# Side-chain changes in a minibinder against an AsnC/Lrp ligand-binding domain protein

The surface covered by the binder comprised a helix, a strand and the loop joining them. It belonged to a Burkholderiaceae protein annotated as containing the ligand-binding domain of the AsnC/Lrp transcription regulators.

Target sequence: MVQSIARATRKLHTVVAFDVTLPGLDSSGPRRILQKALGGEARMQVIATDRRHDCLTLHVEVPSRSLSDVIGIITSRFEQATLGRATTYSLRC

Starting binder, 80 residues: KKSKKSRKKARKFLKLLRELFRKFMKIAEKAFENDMKFNENPGEDDGELEEEMEEFYEEVYNRAIKKYNKIHRIFRRINR

Here is the predicted structure of the unmutated complex.
């Protein structure tokens, strides 16, 4: 009963979470581009900067968008992006 | 190996790779959505199948991402 009712009544708010590694050490441009393309609810934070390899890594969380949609945006805007592991999860309420 | 022609070919290949990768991810996600919808029937399902399917498709996505990154890196070096 609980599992049937919970699934039927739950309005899922899917969140896509993943890391993306970009060339360069300045995140301001990439953050601006991603914020505009993904919307105001997207969250992104610099979680790593690698001066040796001249790259930085952003952790990105995007609610209410599919993984394929987000990947499409990233690969279209950033030709040299490296994609980290992706997690898609649903928020209740 | 770093000729202009070789770099131009690598750039074109990388563009096609990105387009193909995007299409694959879309198809996989649609398959996941259809499987989830198909298994919404009440009855025997207590959420374990749903969880297993989520884990399966998450692994599918991440394997594709790994393959994409590997191929992209090889051809990116040529395009430098």
């Amino acid at each position: 009963m609980v599992q049937s009712i919970a699934r039927a009544t739950r309005k899922l708010h899917t969140v896509v979470a993943f890391d993306v590694t970009l060339p360069g050490l300045d995140s301001s441009g990439p953050r601006r581009i991603l914020q505009k393309a993904l919307g105001g609810e997207a969250r992104m934070q610099v979680i790593a900067t690698d001066r040796r390899h001249d790259c930085l890594t952003l952790h990105v969380e995007v609610p209410s968008r599919s993984l394929s949609d987000v990947i499409g945006i990233i690969t279209s805007r950033f030709e040299q992006a490296t994609l980290g592991r992706a997690t898609t999860y649903s928020l209740r309420c | 190996k770093k000729s202009k022609k070789s770099r131009k070919k690598a750039r074109k290949f990388l563009k096609l790779l990105r387009e193909l990768f995007r299409k694959f991810m879309k198809i996989a996600e649609k398959a996941f959505e259809n499987d989830m919808k198909f298994n919404e029937n009440p009855g025997e399902d207590d959420g374990e199948l749903e969880e297993e399917m989520e884990e399966f498709y998450e692994e599918v996505y991440n394997r594709a991402i790994k393959k994409y990154n590997k191929i992209h890196r090889i051809f990116r070096r040529i395009n430098r």

Every complex described here was modelled, and every binding outcome was predicted from those models rather than measured.

At the outset, the binder's first helix laid R18, F21, R22, M25 and E29 along the target helix. Its second helix placed Y61, I65 and Y68 against the hydrophobic target residues L67, I71 and L83, while binder N62 and N69 hydrogen-bonded to the backbone of the target strand. Each variant was made from the best design so far, termed the baseline, and all changes were to the binder.

## 1. E40->R and E50->G

In the binder's loop, E40 only grazed target R7, while E50 in the second helix had no lasting partner. Predicted binding after the two changes was about the same. Neither replacement settled against the target, which probably explained the indifference, and neither was retained.

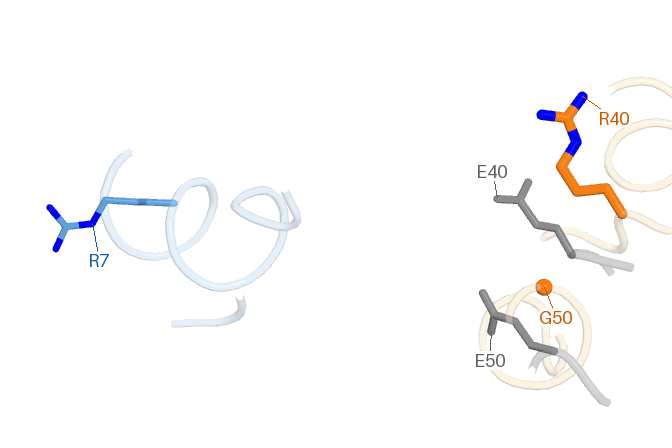
E40->R and E50->G with target R7, showing old side chains in gray, new ones in orange and target residues in blue. Throughout, dashed lines are the polar contacts of just the one model drawn; the text goes by what most predictions agree on, which may be fewer bonds.

## 2. E29->D

Binder E29 hydrogen-bonded to target S66 and S68. Were E29->D adopted, the target would be expected to be held more weakly. Aspartate kept the bond to S68 but lost that to S66, suggesting that the same charge on a shorter side chain lacked the necessary reach. The baseline kept E29.

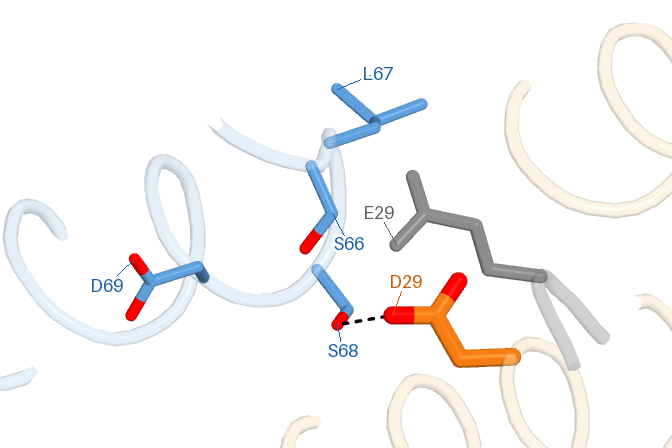
E29->D beside target S66, L67, S68 and D69.

## 3. E58->N

From the second helix, E58 brushed target A86, T87 and T88. In short, the prediction for E58->N was better binding, and this variant became the baseline.

Asparagine rested against target T87 and hydrogen-bonded to both the backbone and the side chain of T88. An amide can donate as well as accept hydrogen bonds, which plausibly suited the exposed strand better than a carboxylate. The binder also shifted, giving up the contact of R18 with target E79 and the bonds from R22 to target T75 and from E29 to target S66.

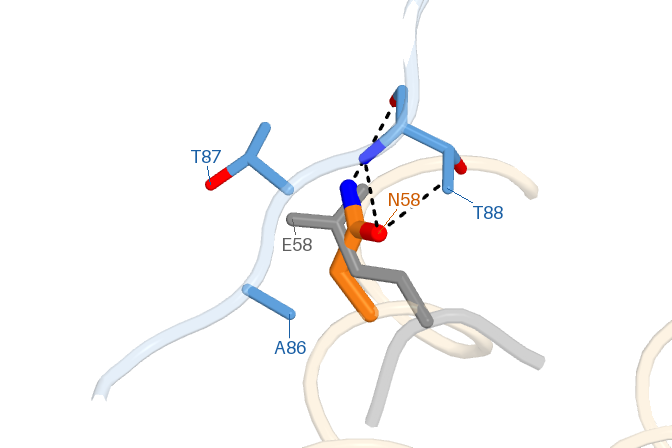
E58->N beside target A86, T87 and T88.

## 4. E40->D

In the new baseline, loop residue E40 made glancing contact with target R10. E40->D was predicted to be roughly neutral for binding and was not kept. Aspartate formed a salt bridge with target R7, but exposed ion pairs compete with water, and this one may have contributed little.

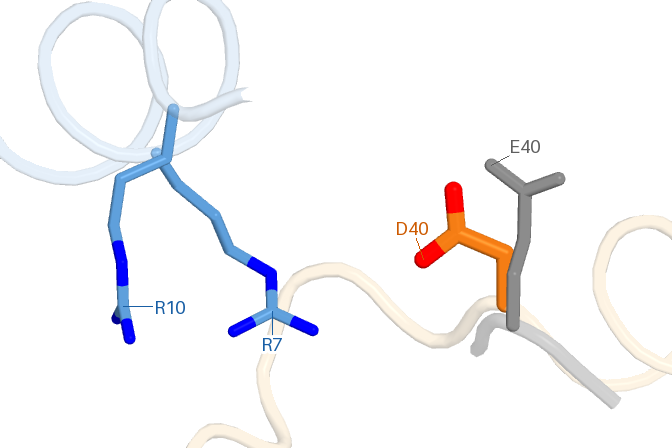
E40->D with target R7 and R10.

## 5. E50->Y

Binder E50 now formed salt bridges with target R10 and R92. What E50->Y produced in the model was essentially unaltered binding. Tyrosine lay against target L12 instead, so a hydrophobic contact may have offset the lost ion pairs, or neither mattered much. The baseline stood.

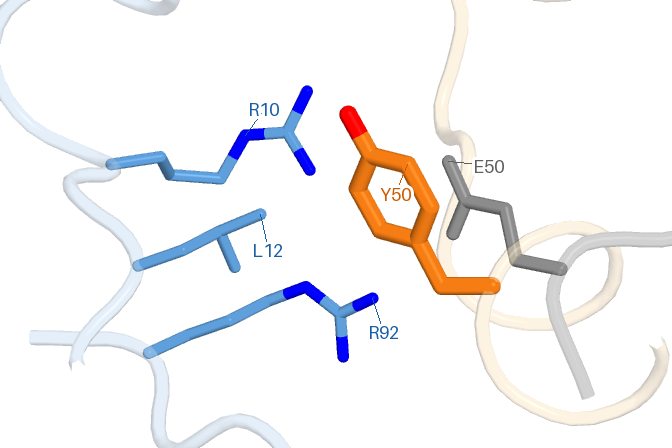
E50->Y with target R10, L12 and R92.

## 6. E40->N

This change removed the charge from E40, which lay just within reach of target R10. Computed binding afterwards was much the same, and the change was set aside. Asparagine found no stable partner, and binder E50 lost its salt bridge with target R10, implying that this pairing was dispensable.

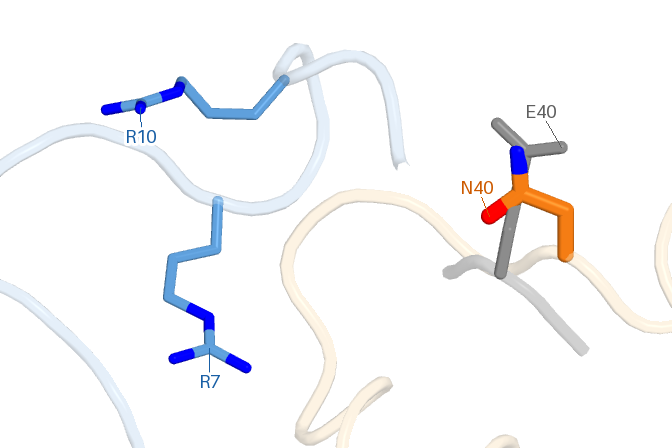
E40->N with target R7 and R10.

## 7. E29->F

Binder E29 sat against target S66, L67 and S68, hydrogen-bonding to the backbone of the latter two and to the S68 hydroxyl. With E29->F adopted, the target was predicted to be held more weakly, so glutamate stayed.

Phenylalanine touched target T14 and S66 but made none of those bonds, and binder N58 lost its bond to the target T88 side chain. Backbone NH groups at the start of a helix lack partners within it, and glutamate probably capped them as a ring could not.

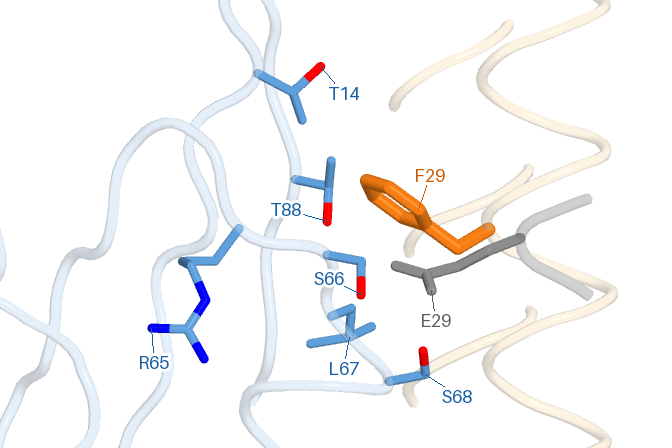
E29->F among target T14, S66, L67 and S68.

## 8. E54->L and N69->L

Both positions lay in the second helix, where E54 skimmed target T88, Y89 and S90, and N69 leaned on target L83 and hydrogen-bonded to its backbone. The prediction, in brief, was far worse binding, and the pair was discarded. The variant could not be placed reliably on the target. Loss of the N69 bond was a plausible cause, although the effects of the two changes could not be separated.

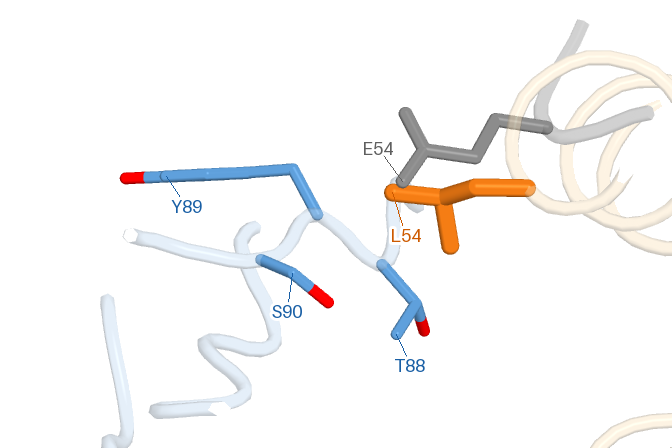
E54->L beside target T88, Y89 and S90.

## 9. Y61->F

In the second helix, Y61 rested on target L67. Removing its hydroxyl through Y61->F was computed to be unfavorable for binding, and tyrosine was retained.

Phenylalanine still met target L67 and also reached T88, and further contacts appeared along the binder's first helix. However, binder E29 drew away from target S66 and L67 toward R65, losing its bond to the L67 backbone. The cost may therefore have arisen indirectly, at the helix cap.

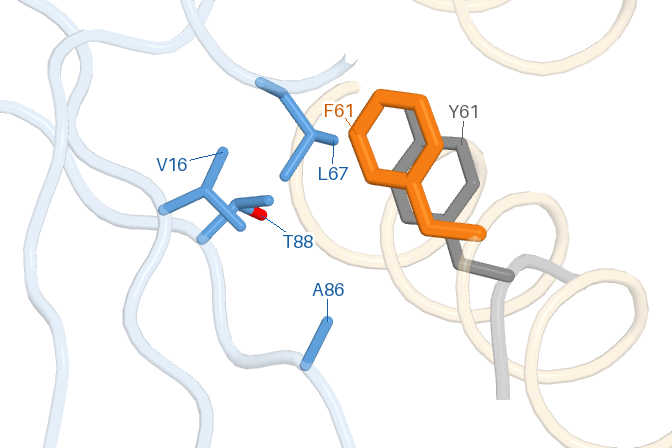
Y61->F among target V16, L67, A86 and T88.

## 10. E40->L

Here a hydrophobic residue replaced E40, at the fringe of the interface near target R10. What the change yielded was about the same predicted binding. Leucine made no persistent contact, consistent with a loop position that contributed little, and it was not carried forward.

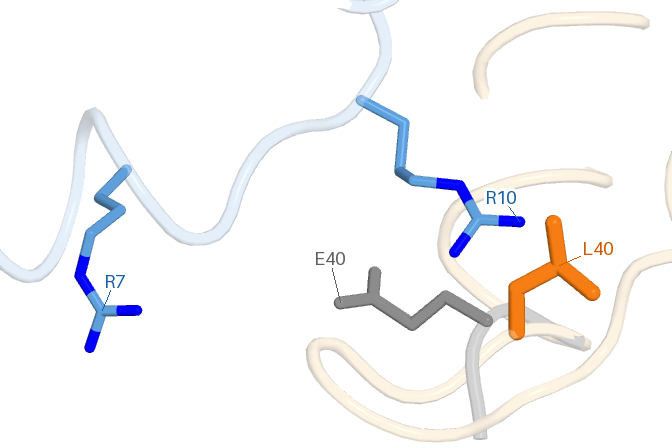
E40->L with target R7 and R10.

## 11. F21->L and E54->Q

In the first helix, F21 lay against target I71 and L83, while in the second, E54 only brushed target T88, Y89 and S90. Predicted binding after these changes was stronger, and both entered the baseline.

Binder Q54 hydrogen-bonded to the backbones and hydroxyls of target T88 and S90 and lay against T88 and Y89. The smaller L21 touched only target I71, and among other adjustments binder M36 gained contact with target L12. Another amide along the strand offered an attractive explanation, but neither change was tested alone.

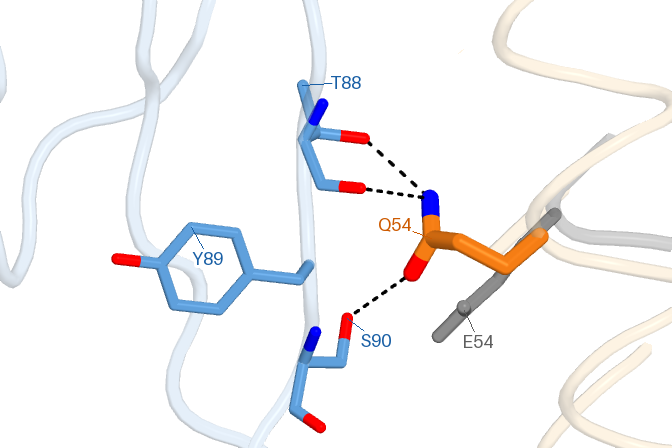
E54->Q beside target T88, Y89 and S90.

## 12. K26->L and E29->D

In the first helix, K26 scarcely reached target S68, while E29 capped the target helix at L67 and S68. Were both changes adopted, the target would be held far more weakly, according to the prediction, and both were rejected.

Leucine settled against target S68, but aspartate bonded only to S68 and missed the L67 backbone. Binder M25 also lost target I71, and Q54 its bond to the target S90 backbone. Since E29->D had already fared worse alone, it probably contributed, leaving the role of K26->L uncertain.

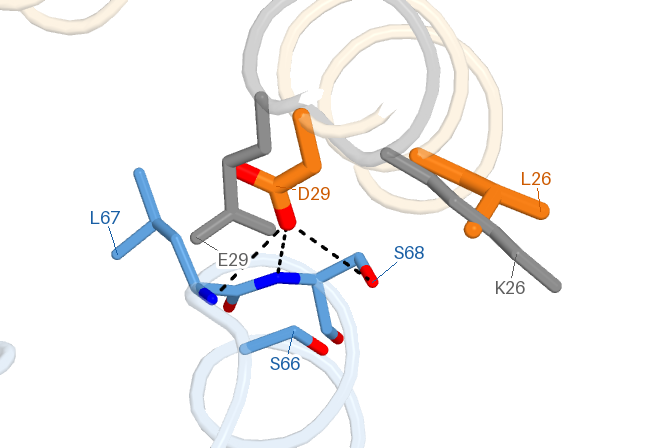
K26->L and E29->D beside target S66, L67 and S68.

## 13. E29->W

Tryptophan replaced the glutamate that touched target S66 and hydrogen-bonded to L67 and S68. Put briefly, worse binding was predicted, and the baseline was unchanged. The large ring spread over target T14, S66, L67 and T88, yet this broader contact apparently failed to repay the loss of the capping bonds.

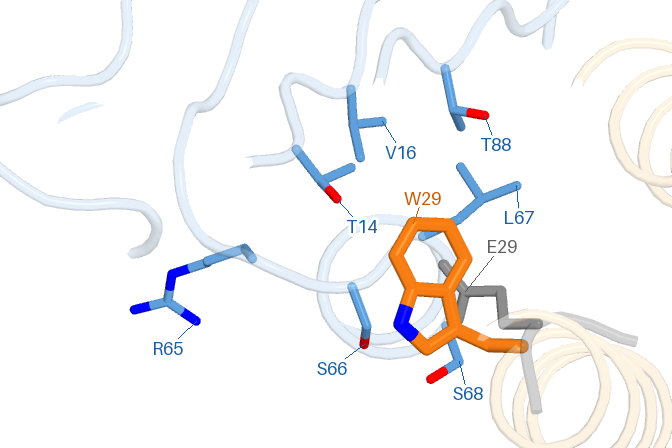
E29->W among target T14, S66, L67, S68 and T88.

## 14. N58->H

Binder N58 adjoined target T87 and hydrogen-bonded to the backbone and side chain of T88. N58->H was predicted to be strongly unfavorable for binding and was dropped.

Histidine made the same contacts, so these did not explain the result. Nearby, binder Q54 lost its bonds to the target T88 hydroxyl and S90 backbone, and binder M36 left target L12. The bulkier ring may have disturbed the fit of its neighbors.

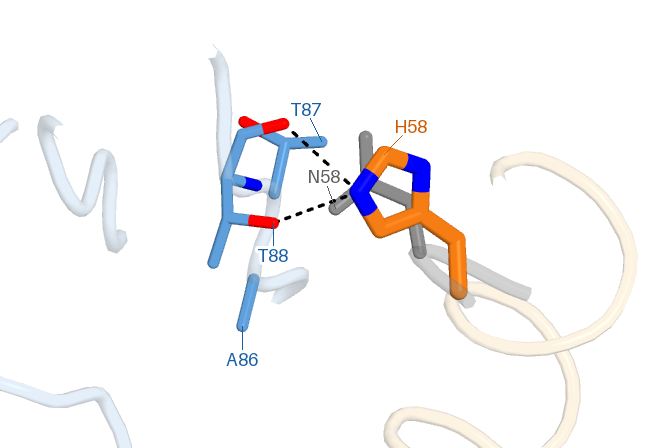
N58->H beside target A86, T87 and T88.

## 15. N58->H and N62->L

Binder N58 engaged target T87 and T88, and one turn along, N62 lay against target R85 and A86 and bonded to the A86 backbone. What the pair of changes produced was far weaker predicted binding, and neither was kept. No dependable arrangement of the complex emerged. Histidine alone had been very costly; leucine, whose side chain cannot hydrogen-bond, may have further loosened the hold on the strand.

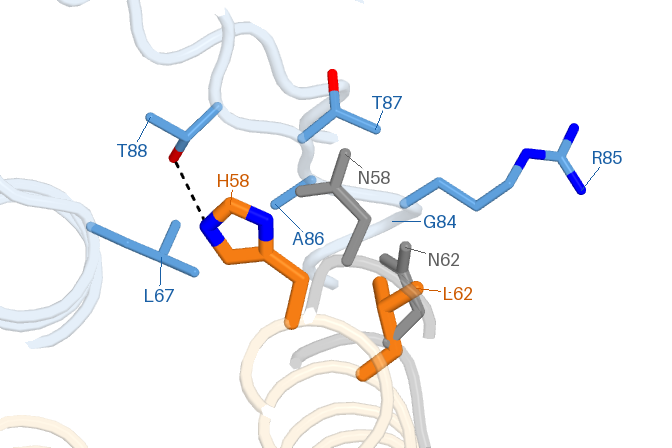
N58->H and N62->L with target R85, A86, T87 and T88.

## 16. E50->R

This change reversed the charge of E50, which formed a salt bridge with target R92. Modelled binding after the reversal was about the same, and the baseline stood. Arginine hydrogen-bonded to target S90, while binder Q54 lost its bonds to target T88 and M36 its contact with target L12. Gains and losses may have balanced, although the contacts alone could not establish this.

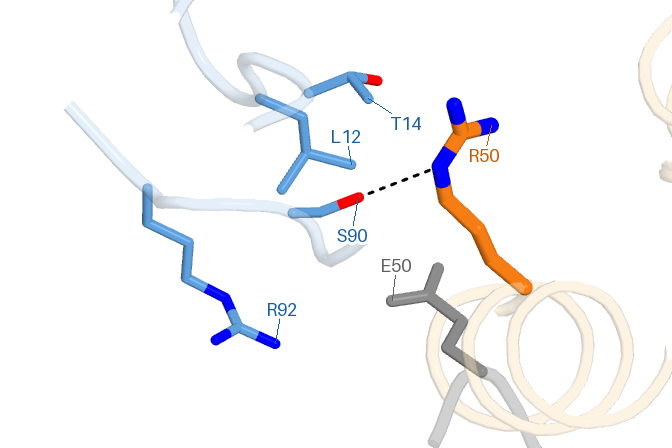
E50->R with target L12, T14, S90 and R92.

## 17. R22->L

In the first helix, R22 lay across target S68 and G72. With R22->L adopted, the target was expected to be held more tightly, and this variant became the baseline.

Leucine covered target I71 and G72, a nonpolar patch that probably suited it better than a long, charged side chain. Binder R18 also gained hydrogen bonds to target T75 and the G72 backbone, along with contact to S76, which may have helped. Meanwhile, binder L21 withdrew from target I71, and E29 from target S66.

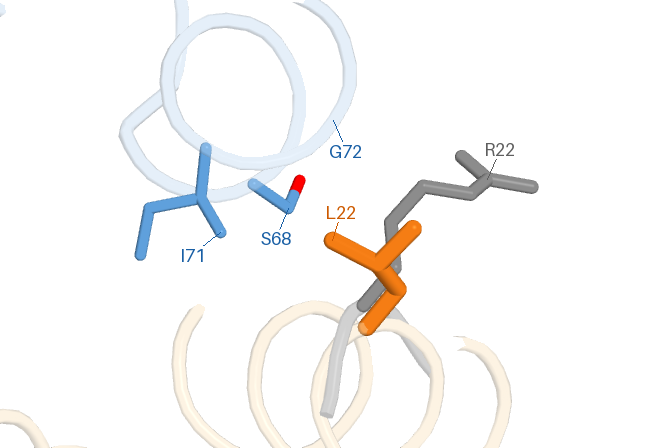
R22->L beside target S68, I71 and G72.

## 18. D46->V

Residue D46, in the binder's loop, had no regular contact with the target. In summary, little or no change in binding was predicted, and valine was not adopted. It likewise found no partner, and a new contact between binder P42 and target R7 seemed to matter little.

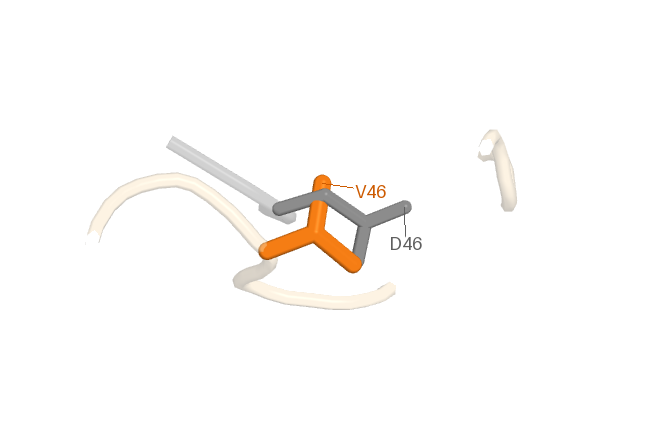
D46->V, with no target residue near enough to be drawn.

## The resulting design and the target's preferences

The best design overall was variant 17, which carried F21->L, R22->L, E54->Q and E58->N. It was predicted to bind far better than the starting design, and its interface was modelled with confidence.

Final sequence: KKSKKSRKKARKFLKLLRELLLKFMKIAEKAFENDMKFNENPGEDDGELEEEMQEFYNEVYNRAIKKYNKIHRIFRRINR

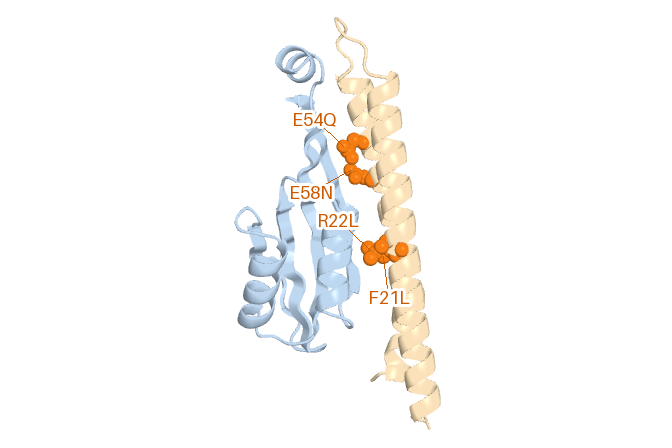
The final complex, with the target in pale blue, the binder in pale orange and side chains differing from the start as orange spheres.

The predictions favored a row of neutral amides along the binder's second helix: Q54, N58, N62 and N69, bonded to the target strand's backbone from S90 to L83. The evidence was most direct for N58, since the others were changed only in pairs. On the first helix, they favored glutamate at position 29, apparently for its ability to cap target L67 and S68, and leucine at 22, over target I71 and G72.

Tyrosine was preferred to phenylalanine at binder position 61, beside target L67. Binder I65 and Y68 supplied further hydrophobic contact around target L83, and R18, H72 and R76 added hydrogen bonds, although none of these was varied. Binder positions 40, 46 and 50 tolerated every replacement tried, without predicted benefit. The predictions argued against a shorter acid or an aromatic ring at 29, histidine at 58, and the combinations that put leucine in place of a strand-binding asparagine.